Interface swaps in a minibinder against a bAvd-like domain-containing protein

Target, a bAvd-like domain-containing protein from the Parcubacteria group (possibly a single domain of it): MAHKVCEFYKKIYLISPKIPKKDRFGIYLKIENICLEIINLVITASLETKNNKLPILNSARIKIEVLKRLIRIAYELNIIGKKYIILESDLQEISKMANGWIKYLR

Starting minibinder, 85 residues: SLLEAIKDLLANIEKAEENGVNISNIEEYKKKVKELLKEYKEYLEKEDESDEEAHKLKYKFMMLIESFVSDVFKAAVEEKEEENQ

This is the structural model for those sequences.
Amino acid sequence: MAHKVCEFYKKIYLISPKIPKKDRFGIYLKIENICLEIINLVITASLETKNNKLPILNSARIKIEVLKRLIRIAYELNIIGKKYIILESDLQEISKMANGWIKYLR
Amino acid sequence: SLLEAIKDLLANIEKAEENGVNISNIEEYKKKVKELLKEYKEYLEKEDESDEEAHKLKYKFMMLIESFVSDVFKAAVEEKEEENQ
Repeated sequence: MAHKVCEFYKKIYLISPKIPKKDRFGIYLKIENICLEIINLVITASLETKNNKLPILNSARIKIEVLKRLIRIAYELNIIGKKYIILESDLQEISKMANGWIKYLR
Repeated sequence: SLLEAIKDLLANIEKAEENGVNISNIEEYKKKVKELLKEYKEYLEKEDESDEEAHKLKYKFMMLIESFVSDVFKAAVEEKEEENQ
């Protein structure tokens, strides 16, 4: 899971210089920051005891859903283009991994 | 923010150390992340914040967090293999 979110962030990082400055410091900055928050939460969950993982993973799951919505909005605003399909597919996989981990811990 | 992400990474490195996770370069991670935190704080104090400088600092963070993620999962795999022997 953490590796997959890191690979997603790399794609976001590589697109960033191609985006006009006005869009980079708005929604795109939020997309970048939420990605970094998710990575850190997944690391924290991996280091926590089994009983303490669930609240942390639920926080990550919520942030993944926010990220999906922001990516769709960025696409609708033409901030990201052809890369949308790949990014959306990556987030569906990340979402499945998070939900599977949460289900395992219940 | 990137500032909070760098602080969170340092906290995760320190927790891995406290848990005794077998990461051979743990002191190097702490040193590099603390240096990055200092660099980013100095960047934020500048009157004219450069987009290029911010992008370079993001790259440094990305390389550190990816490397740390890799080492954490490597340590977990090695620990399982030892238990199965």

The site is a largely helical surface, met by binder helices 1 and 3. Helix 1 runs along target Leu36, Asn40, Thr44, Leu47 and Glu48, with binder Asn12 hydrogen-bonded to target Asn40 and Thr44. Helix 3 lays Phe61, Ile65, Phe68 and Val69 over a hydrophobic strip formed by target Leu36, Ile39 and Ile43. Nearer its beginning, this helix surrounds target Tyr13 and reaches target Arg24 and Phe25.

All structures and binding effects described here, however plausible, are computed predictions and have not been measured. Each mutant is made from and compared with the reference, the best design up to that point. Swaps always refer to the binder.

(1) Asp51His/Phe61Leu/Glu66Gly/Val69Asn is predicted to bind far more weakly than the starting design. No reliable complex emerges, so the new contacts are unknown. The swaps remove the carboxylates that pair with target Arg24 and Lys10, shrink the side chain on target Leu36 and make a contact with target Ile43 polar. Any of these could contribute.

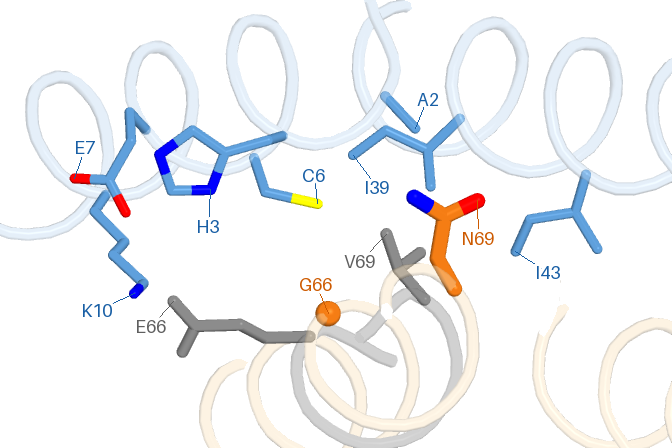
Val69Asn and Glu66Gly near target Cys6, Lys10 and Ile43, with old side chains in gray, new ones in orange and target residues in blue. Only one of the repeated predictions is pictured each time, with dashes for its possible hydrogen bonds; only those that persist from model to model count as bonds in the text.

(2) Ser1Thr/Ala16Ile/Asp51Glu comes out far behind in the prediction, again without a trustworthy placement. Binder Ala16 rests against target Leu47, where a branched isoleucine may not fit. Glutamate retains the charge with which binder Asp51 engages target Arg24, and binder Ser1 is peripheral, but the individual effects cannot be separated.

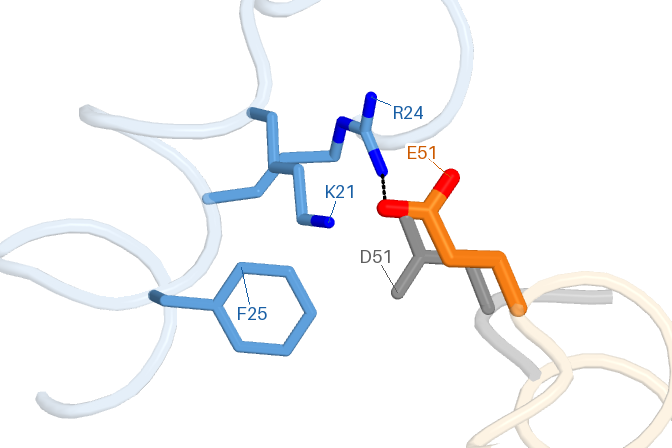
Asp51Glu beside target Lys21, Arg24 and Phe25.

(3) Asn19Arg/Asp51Glu/His55Tyr is predicted to bind more tightly and becomes the reference. Binder Arg19 exchanges a hydrogen bond to the backbone of target Leu47 for a salt bridge with target Glu48. Binder Glu51, a methylene longer than aspartate, keeps target Arg24 and Phe25 and also pairs with target Lys21. Binder Tyr55 lies on target Tyr13 and Pro17, much as histidine does. Better charge pairing at both ends of the site may explain the gain, and Asp51Glu is unlikely to account for mutant 2 by itself.

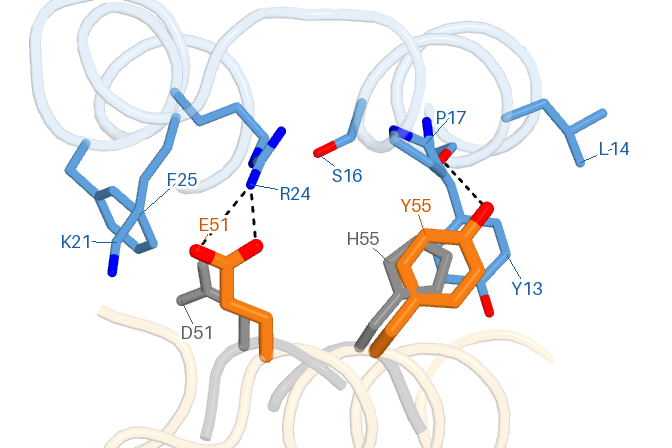
His55Tyr and Asp51Glu with target Tyr13, Pro17, Lys21 and Arg24.

(4) Ser1Tyr/Asp8Tyr/Phe61Val/Ile65Met is predicted to be very harmful. The tyrosines make contacts with target Asn33 and Thr44, but binder Val61 no longer reaches target Leu36, and binder Met65 shifts toward that leucine and off target Ile43. Binder Lys58 also stops packing against target Tyr13. Poorer cover of the hydrophobic strip probably outweighs the additions at the edge.

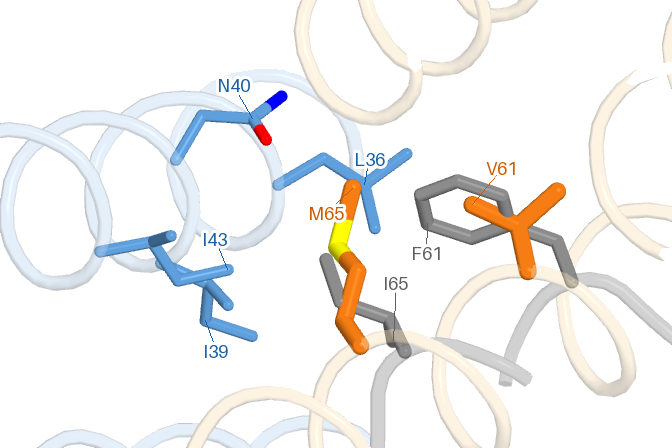
Ile65Met and Phe61Val facing target Leu36, Ile39 and Ile43.

(5) Glu51Asn/Met62Trp/Phe73Tyr leaves computed binding about level, and the reference stands. Binder Asn51 keeps target Phe25 but forms no salt bridges, while binder Tyr73 loses contact with target Ala2 and Ser46. Binder Trp62 stays on target Tyr9 and Lys10 and hydrogen-bonds to the backbone of target Cys6, although binder Glu66 loses its pairing with target Lys10. Either the tryptophan compensates or the lost contacts matter little.

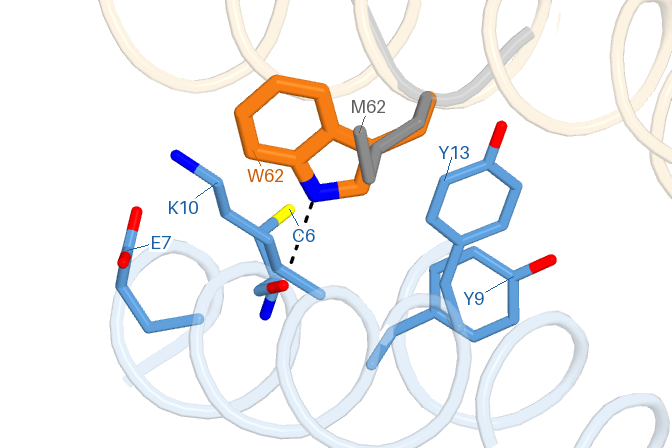
Met62Trp among target Cys6, Tyr9, Lys10 and Tyr13.

(6) With Leu9Met/Tyr55Ser/Val69Trp, computed binding goes down sharply. Binder Ser55 retains a backbone hydrogen bond to target Tyr13 but no longer packs against that ring or target Pro17, and binder Glu51 parts from target Lys21. Binder Met9 only grazes target Asn40, and binder Trp69 keeps the valine's partners despite its bulk. Lost packing at position 55 is a plausible cause, as is crowding at 69.

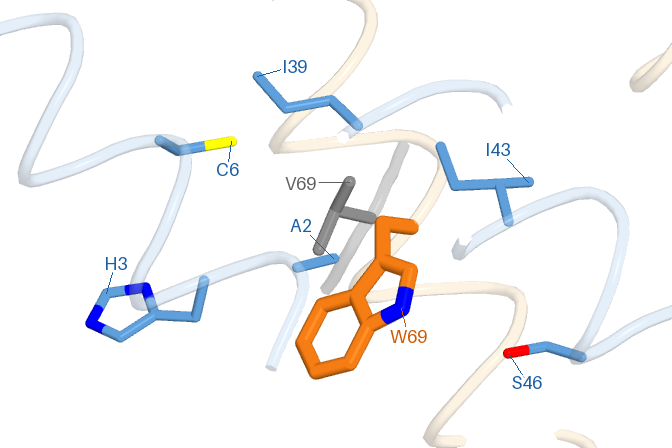
Val69Trp near target Ala2, His3 and Ile43.

(7) Tyr55Met/Ile65Val/Phe73Ala is predicted to be harmless but brings no gain and is not kept. Binder Met55 still covers target Tyr13 and Pro17, suggesting that a ring is not essential there. Binder Val65 only brushes target Ile39 and Ile43, and binder Ala73 makes no lasting contact. Both truncations appear tolerable in this combination.

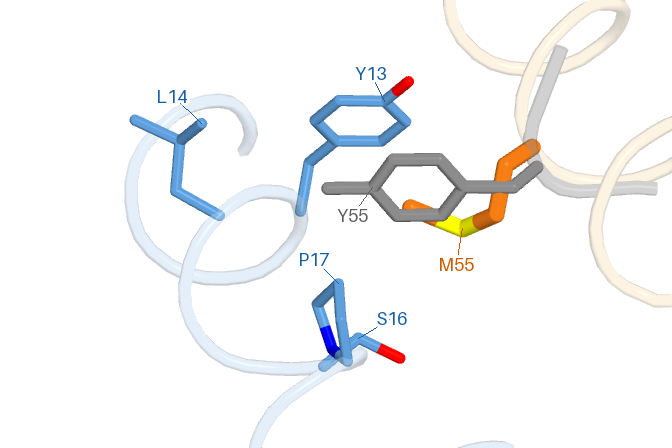
Tyr55Met beside target Tyr13 and Pro17.

(8) Ala5Gln/Arg19Asn/Tyr59Leu is predicted to weaken binding. Binder Gln5 adds contact with target Glu37 and a hydrogen bond to target Asn40, and binder Leu59 stays on target Tyr13. Restoring binder Asn19, however, gives up the salt bridge to target Glu48, and the one between binder Glu51 and target Lys21 also disappears. The result is consistent with a useful role for arginine at 19.

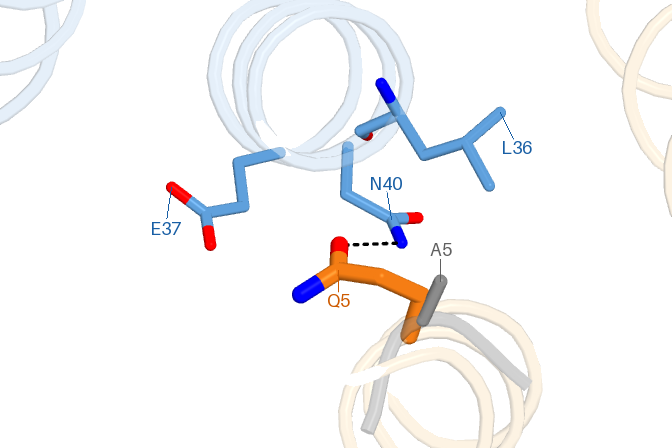
Ala5Gln with target Leu36, Glu37 and Asn40.

(9) Asn12Leu/Tyr55Leu/Ser70Thr falls far behind in the prediction and yields no dependable complex. In the reference, binder Asn12 hydrogen-bonds to target Asn40 and Thr44, which a leucine side chain of similar size cannot do. This is a likely cost, although leucine at 55 may also fit target Tyr13 poorly. Binder Ser70 has only a marginal contact with target His3 to lose.

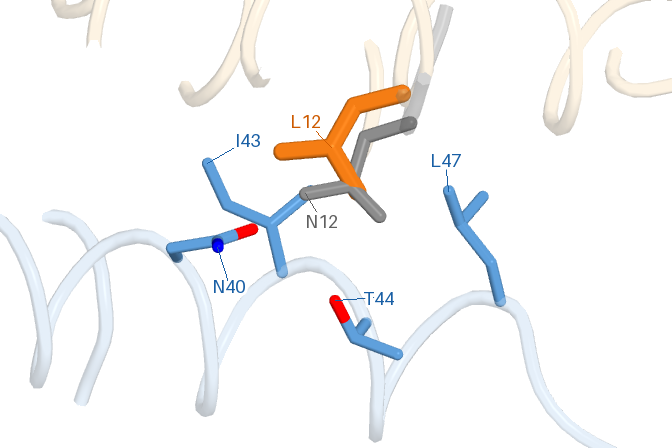
Asn12Leu near target Asn40, Ile43 and Thr44.

(10) Asn22Pro/Tyr55Trp/Ala76Leu comes out about even in the prediction, leaving the reference unchanged. Binder Trp55 preserves the packing on target Tyr13 and Pro17, again suggesting room for different large side chains. Binder Pro22 sits in a loop with no persistent target contact. Binder Leu76 gains target Ser46, while binder Glu51 loses its salt bridge to target Lys21.

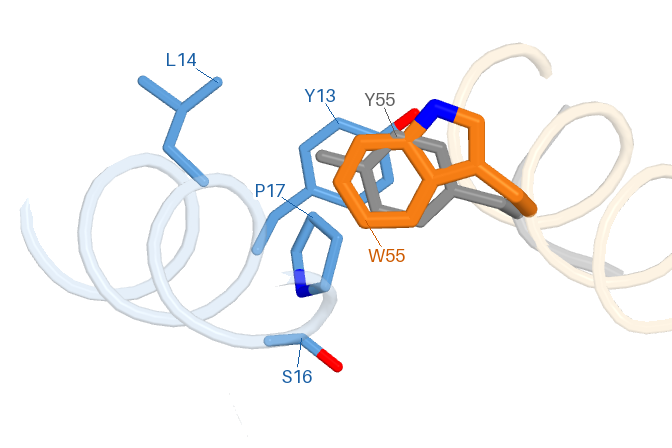
Tyr55Trp beside target Tyr13 and Pro17.

(11) Leu2Tyr/Arg19Leu/Glu51Asp/Met62Asp is predicted to bind much more weakly. Binder Tyr2 and Asp62 both hydrogen-bond to target Tyr9, but binder Leu19 and Asp51 lack the salt bridges to target Glu48, Lys21 and Arg24. Binder Tyr55 also loses its hydrogen bonds to target Tyr13. Since mutant 5 tolerates losing the bridges at 51, likelier causes are the missing arginine and the cost of desolvating a carboxylate against target Tyr9 and Tyr13.

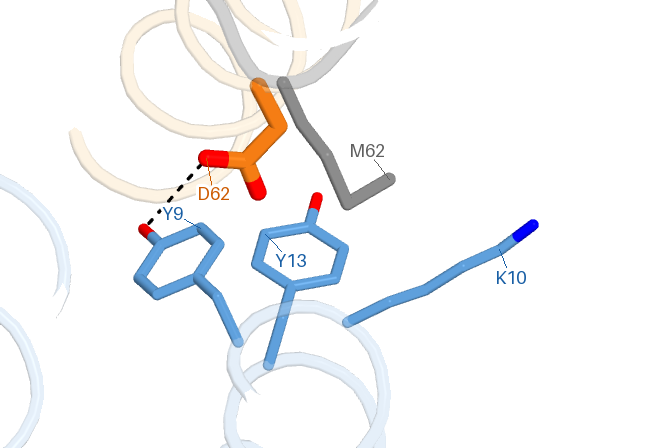
Met62Asp among target Tyr9, Lys10 and Tyr13.

(12) Ser1Val/Asn12Gln/Glu66Asn/Phe68Leu is predicted to be strongly harmful, and the binder cannot be placed with confidence. Glutamine keeps the amide at 12, but its extra length may misalign the bonds to target Asn40 and Thr44. The mutant also removes the charge facing target Lys10 and the ring on target Ile43, so the cause remains open.

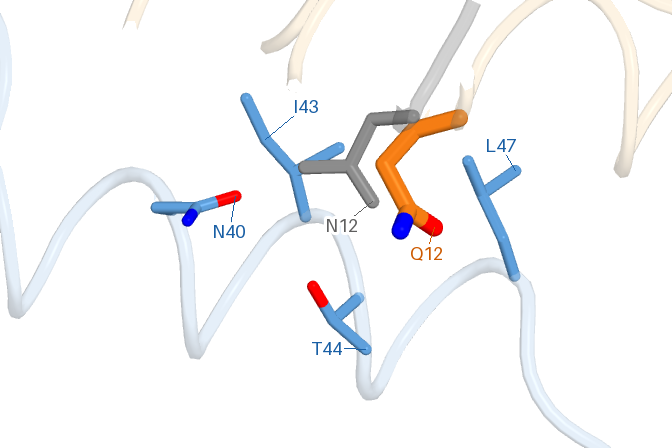
Asn12Gln near target Asn40, Ile43 and Thr44.

(13) For Leu9Tyr/Asn12Leu/Phe68His/Phe73Tyr, computed binding drops steeply, with no credible bound arrangement. The hydrogen-bonding side chain at 12 is again absent. A bulkier residue near target Asn40 and a more polar one at target Ile43 may add to the damage, whereas Phe73Tyr is tolerated in mutant 5.

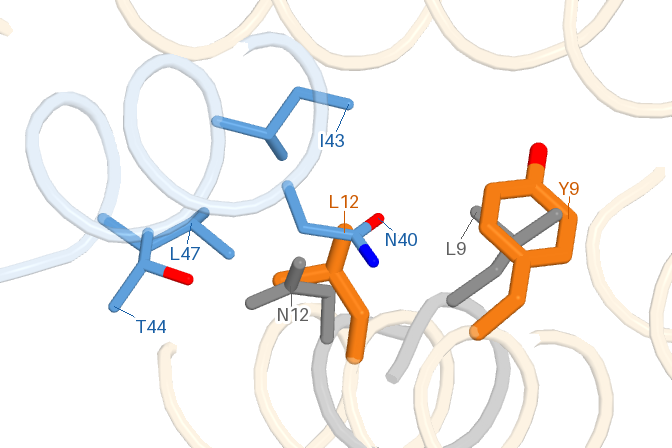
Asn12Leu and Leu9Tyr with target Asn40, Ile43, Thr44 and Leu47.

(14) Asp8Leu/Val69Trp/Ser70Leu/Phe73Trp comes out behind in the prediction. Binder Leu8 remains on target Asn40. Binder Trp69 keeps target Ala2 and Ile43 but trades target His3 for Ser46, and neither binder Leu70 nor Trp73 holds a stable contact. The added bulk seems to fit this end of the site less well than the compact valine does.

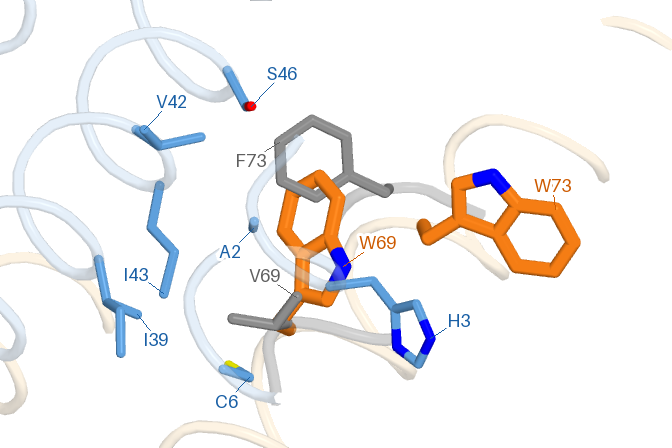
Val69Trp and Phe73Trp near target Ala2, His3, Ile43 and Ser46.

(15) Tyr55Asn/Tyr59Met/Phe61Tyr is predicted to weaken binding greatly. Binder Met59 keeps target Tyr13, and binder Tyr61 keeps target Leu36 while adding a hydrogen bond to target Asn40. Binder Asn55, however, scarcely reaches target Tyr13 and loses target Pro17, and binder Glu51 releases target Lys21. As in mutant 6, a small polar residue at 55 is the leading suspect.

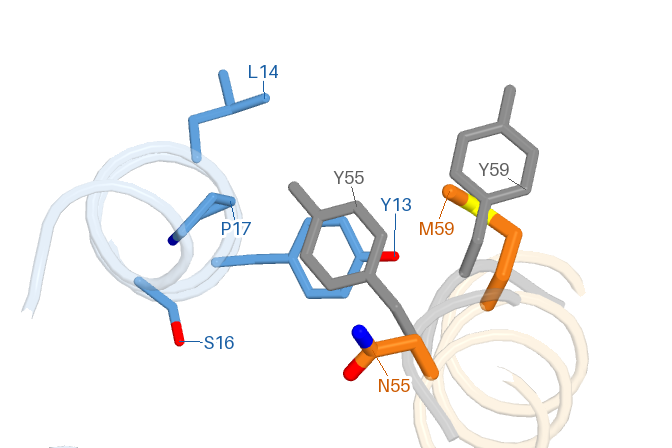
Tyr55Asn and Tyr59Met beside target Tyr13, Leu14 and Pro17.

(16) Ser1Asn/Glu49Gln/Ile65Glu sends computed binding far down. The first two swaps lie in loops, where binder Asn1 makes a backbone hydrogen bond to target Asn33 and binder Gln49 has no stable partner. Binder Glu65 keeps target Ile39 but loses target Ile43, and hydrogen bonds from binder Leu9 and Asn12 to target Asn40 are lost. Because valine is tolerated at 65, a charge on the hydrophobic strip is a likelier cause than reduced packing alone.

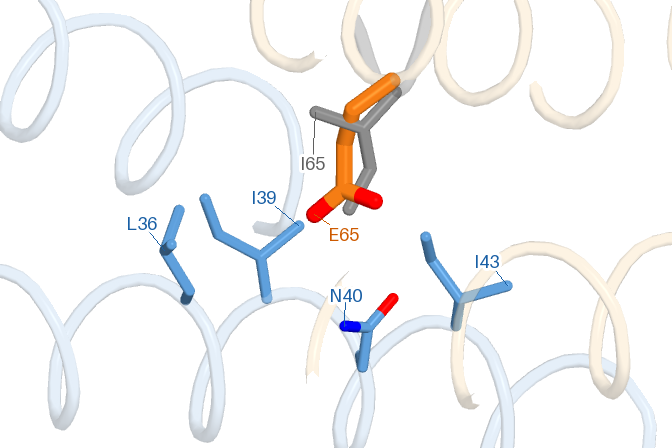
Ile65Glu facing target Ile39, Asn40 and Ile43.

(17) Lys15Leu/Tyr59Gly/Met62Ile/Phe73Glu is predicted to strengthen binding and becomes the reference. Binder Glu73 lies against target His3 and hydrogen-bonds to its backbone, plausibly because the start of a helix offers free amide groups to a carboxylate. Binder Leu15 gives up a salt bridge but packs against target Leu47 and Glu48, and binder Val72 now also meets target Leu47. Binder Ile62 keeps target Tyr9 and Tyr13. The gain comes despite binder Gly59 nearly losing target Tyr13 and binder Ala5 and Leu9 losing their backbone hydrogen bonds to target Asn40. No single swap can be credited.

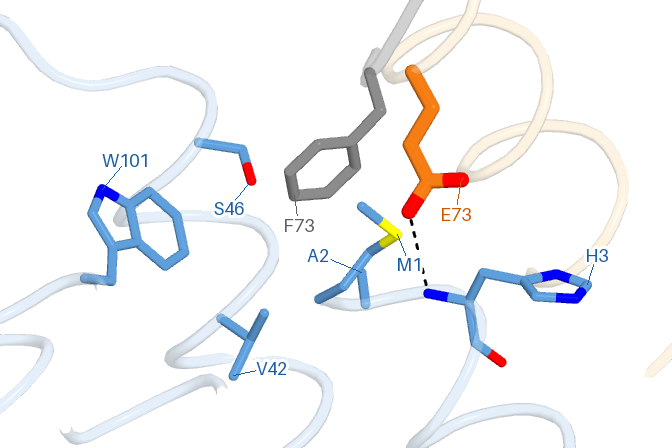
Phe73Glu near target Met1, Ala2, His3 and Ser46.

The best design overall is mutant 17, which also carries Asn19Arg/Asp51Glu/His55Tyr from mutant 3. It is predicted to bind more tightly than the starting design, and its interface is modelled with confidence.

Final sequence: SLLEAIKDLLANIELAEERGVNISNIEEYKKKVKELLKEYKEYLEKEDESEEEAYKLKGKFIMLIESFVSDVEKAAVEEKEEENQ

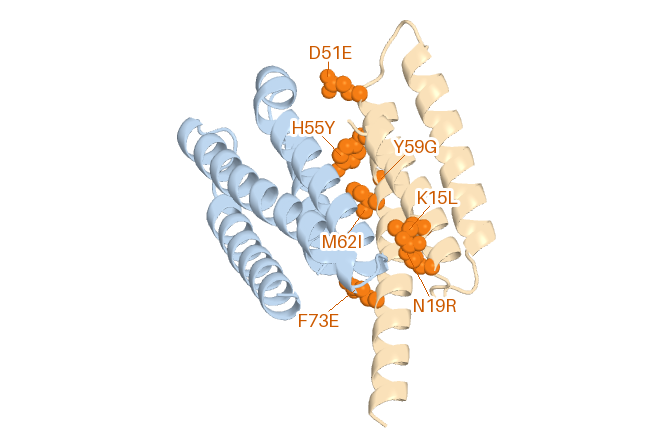
The final complex, with the target in pale blue, the binder in pale orange and the side chains that differ from the start as orange spheres.

The predictions favor a nonpolar center flanked by well-placed polar contacts, although every positional preference is inferred from combined swaps. Binder Phe61, Ile65, Phe68 and Val69 suit the strip of target Leu36, Ile39 and Ile43, with valine tolerated at 65. Asparagine is favored at binder position 12, opposite target Asn40 and Thr44, as no mutant replacing it gives a reliable complex. Position 55 needs a side chain that spans target Tyr13 and Pro17, such as tyrosine, tryptophan or methionine, and position 62 a hydrophobic one against target Tyr9.

At the edges, the predictions favor binder Arg19 opposite target Glu48, binder Leu15 on target Leu47 and binder Glu73 at target His3. Binder Glu51 complements target Lys21 and Arg24 but appears replaceable, as do the rings at 59 and 73. The changes to avoid, as modelled, are replacing binder Asn12 or Phe61, placing carboxylates at 62 or 65, putting small polar residues or leucine at 55, and putting asparagine or tryptophan at 69.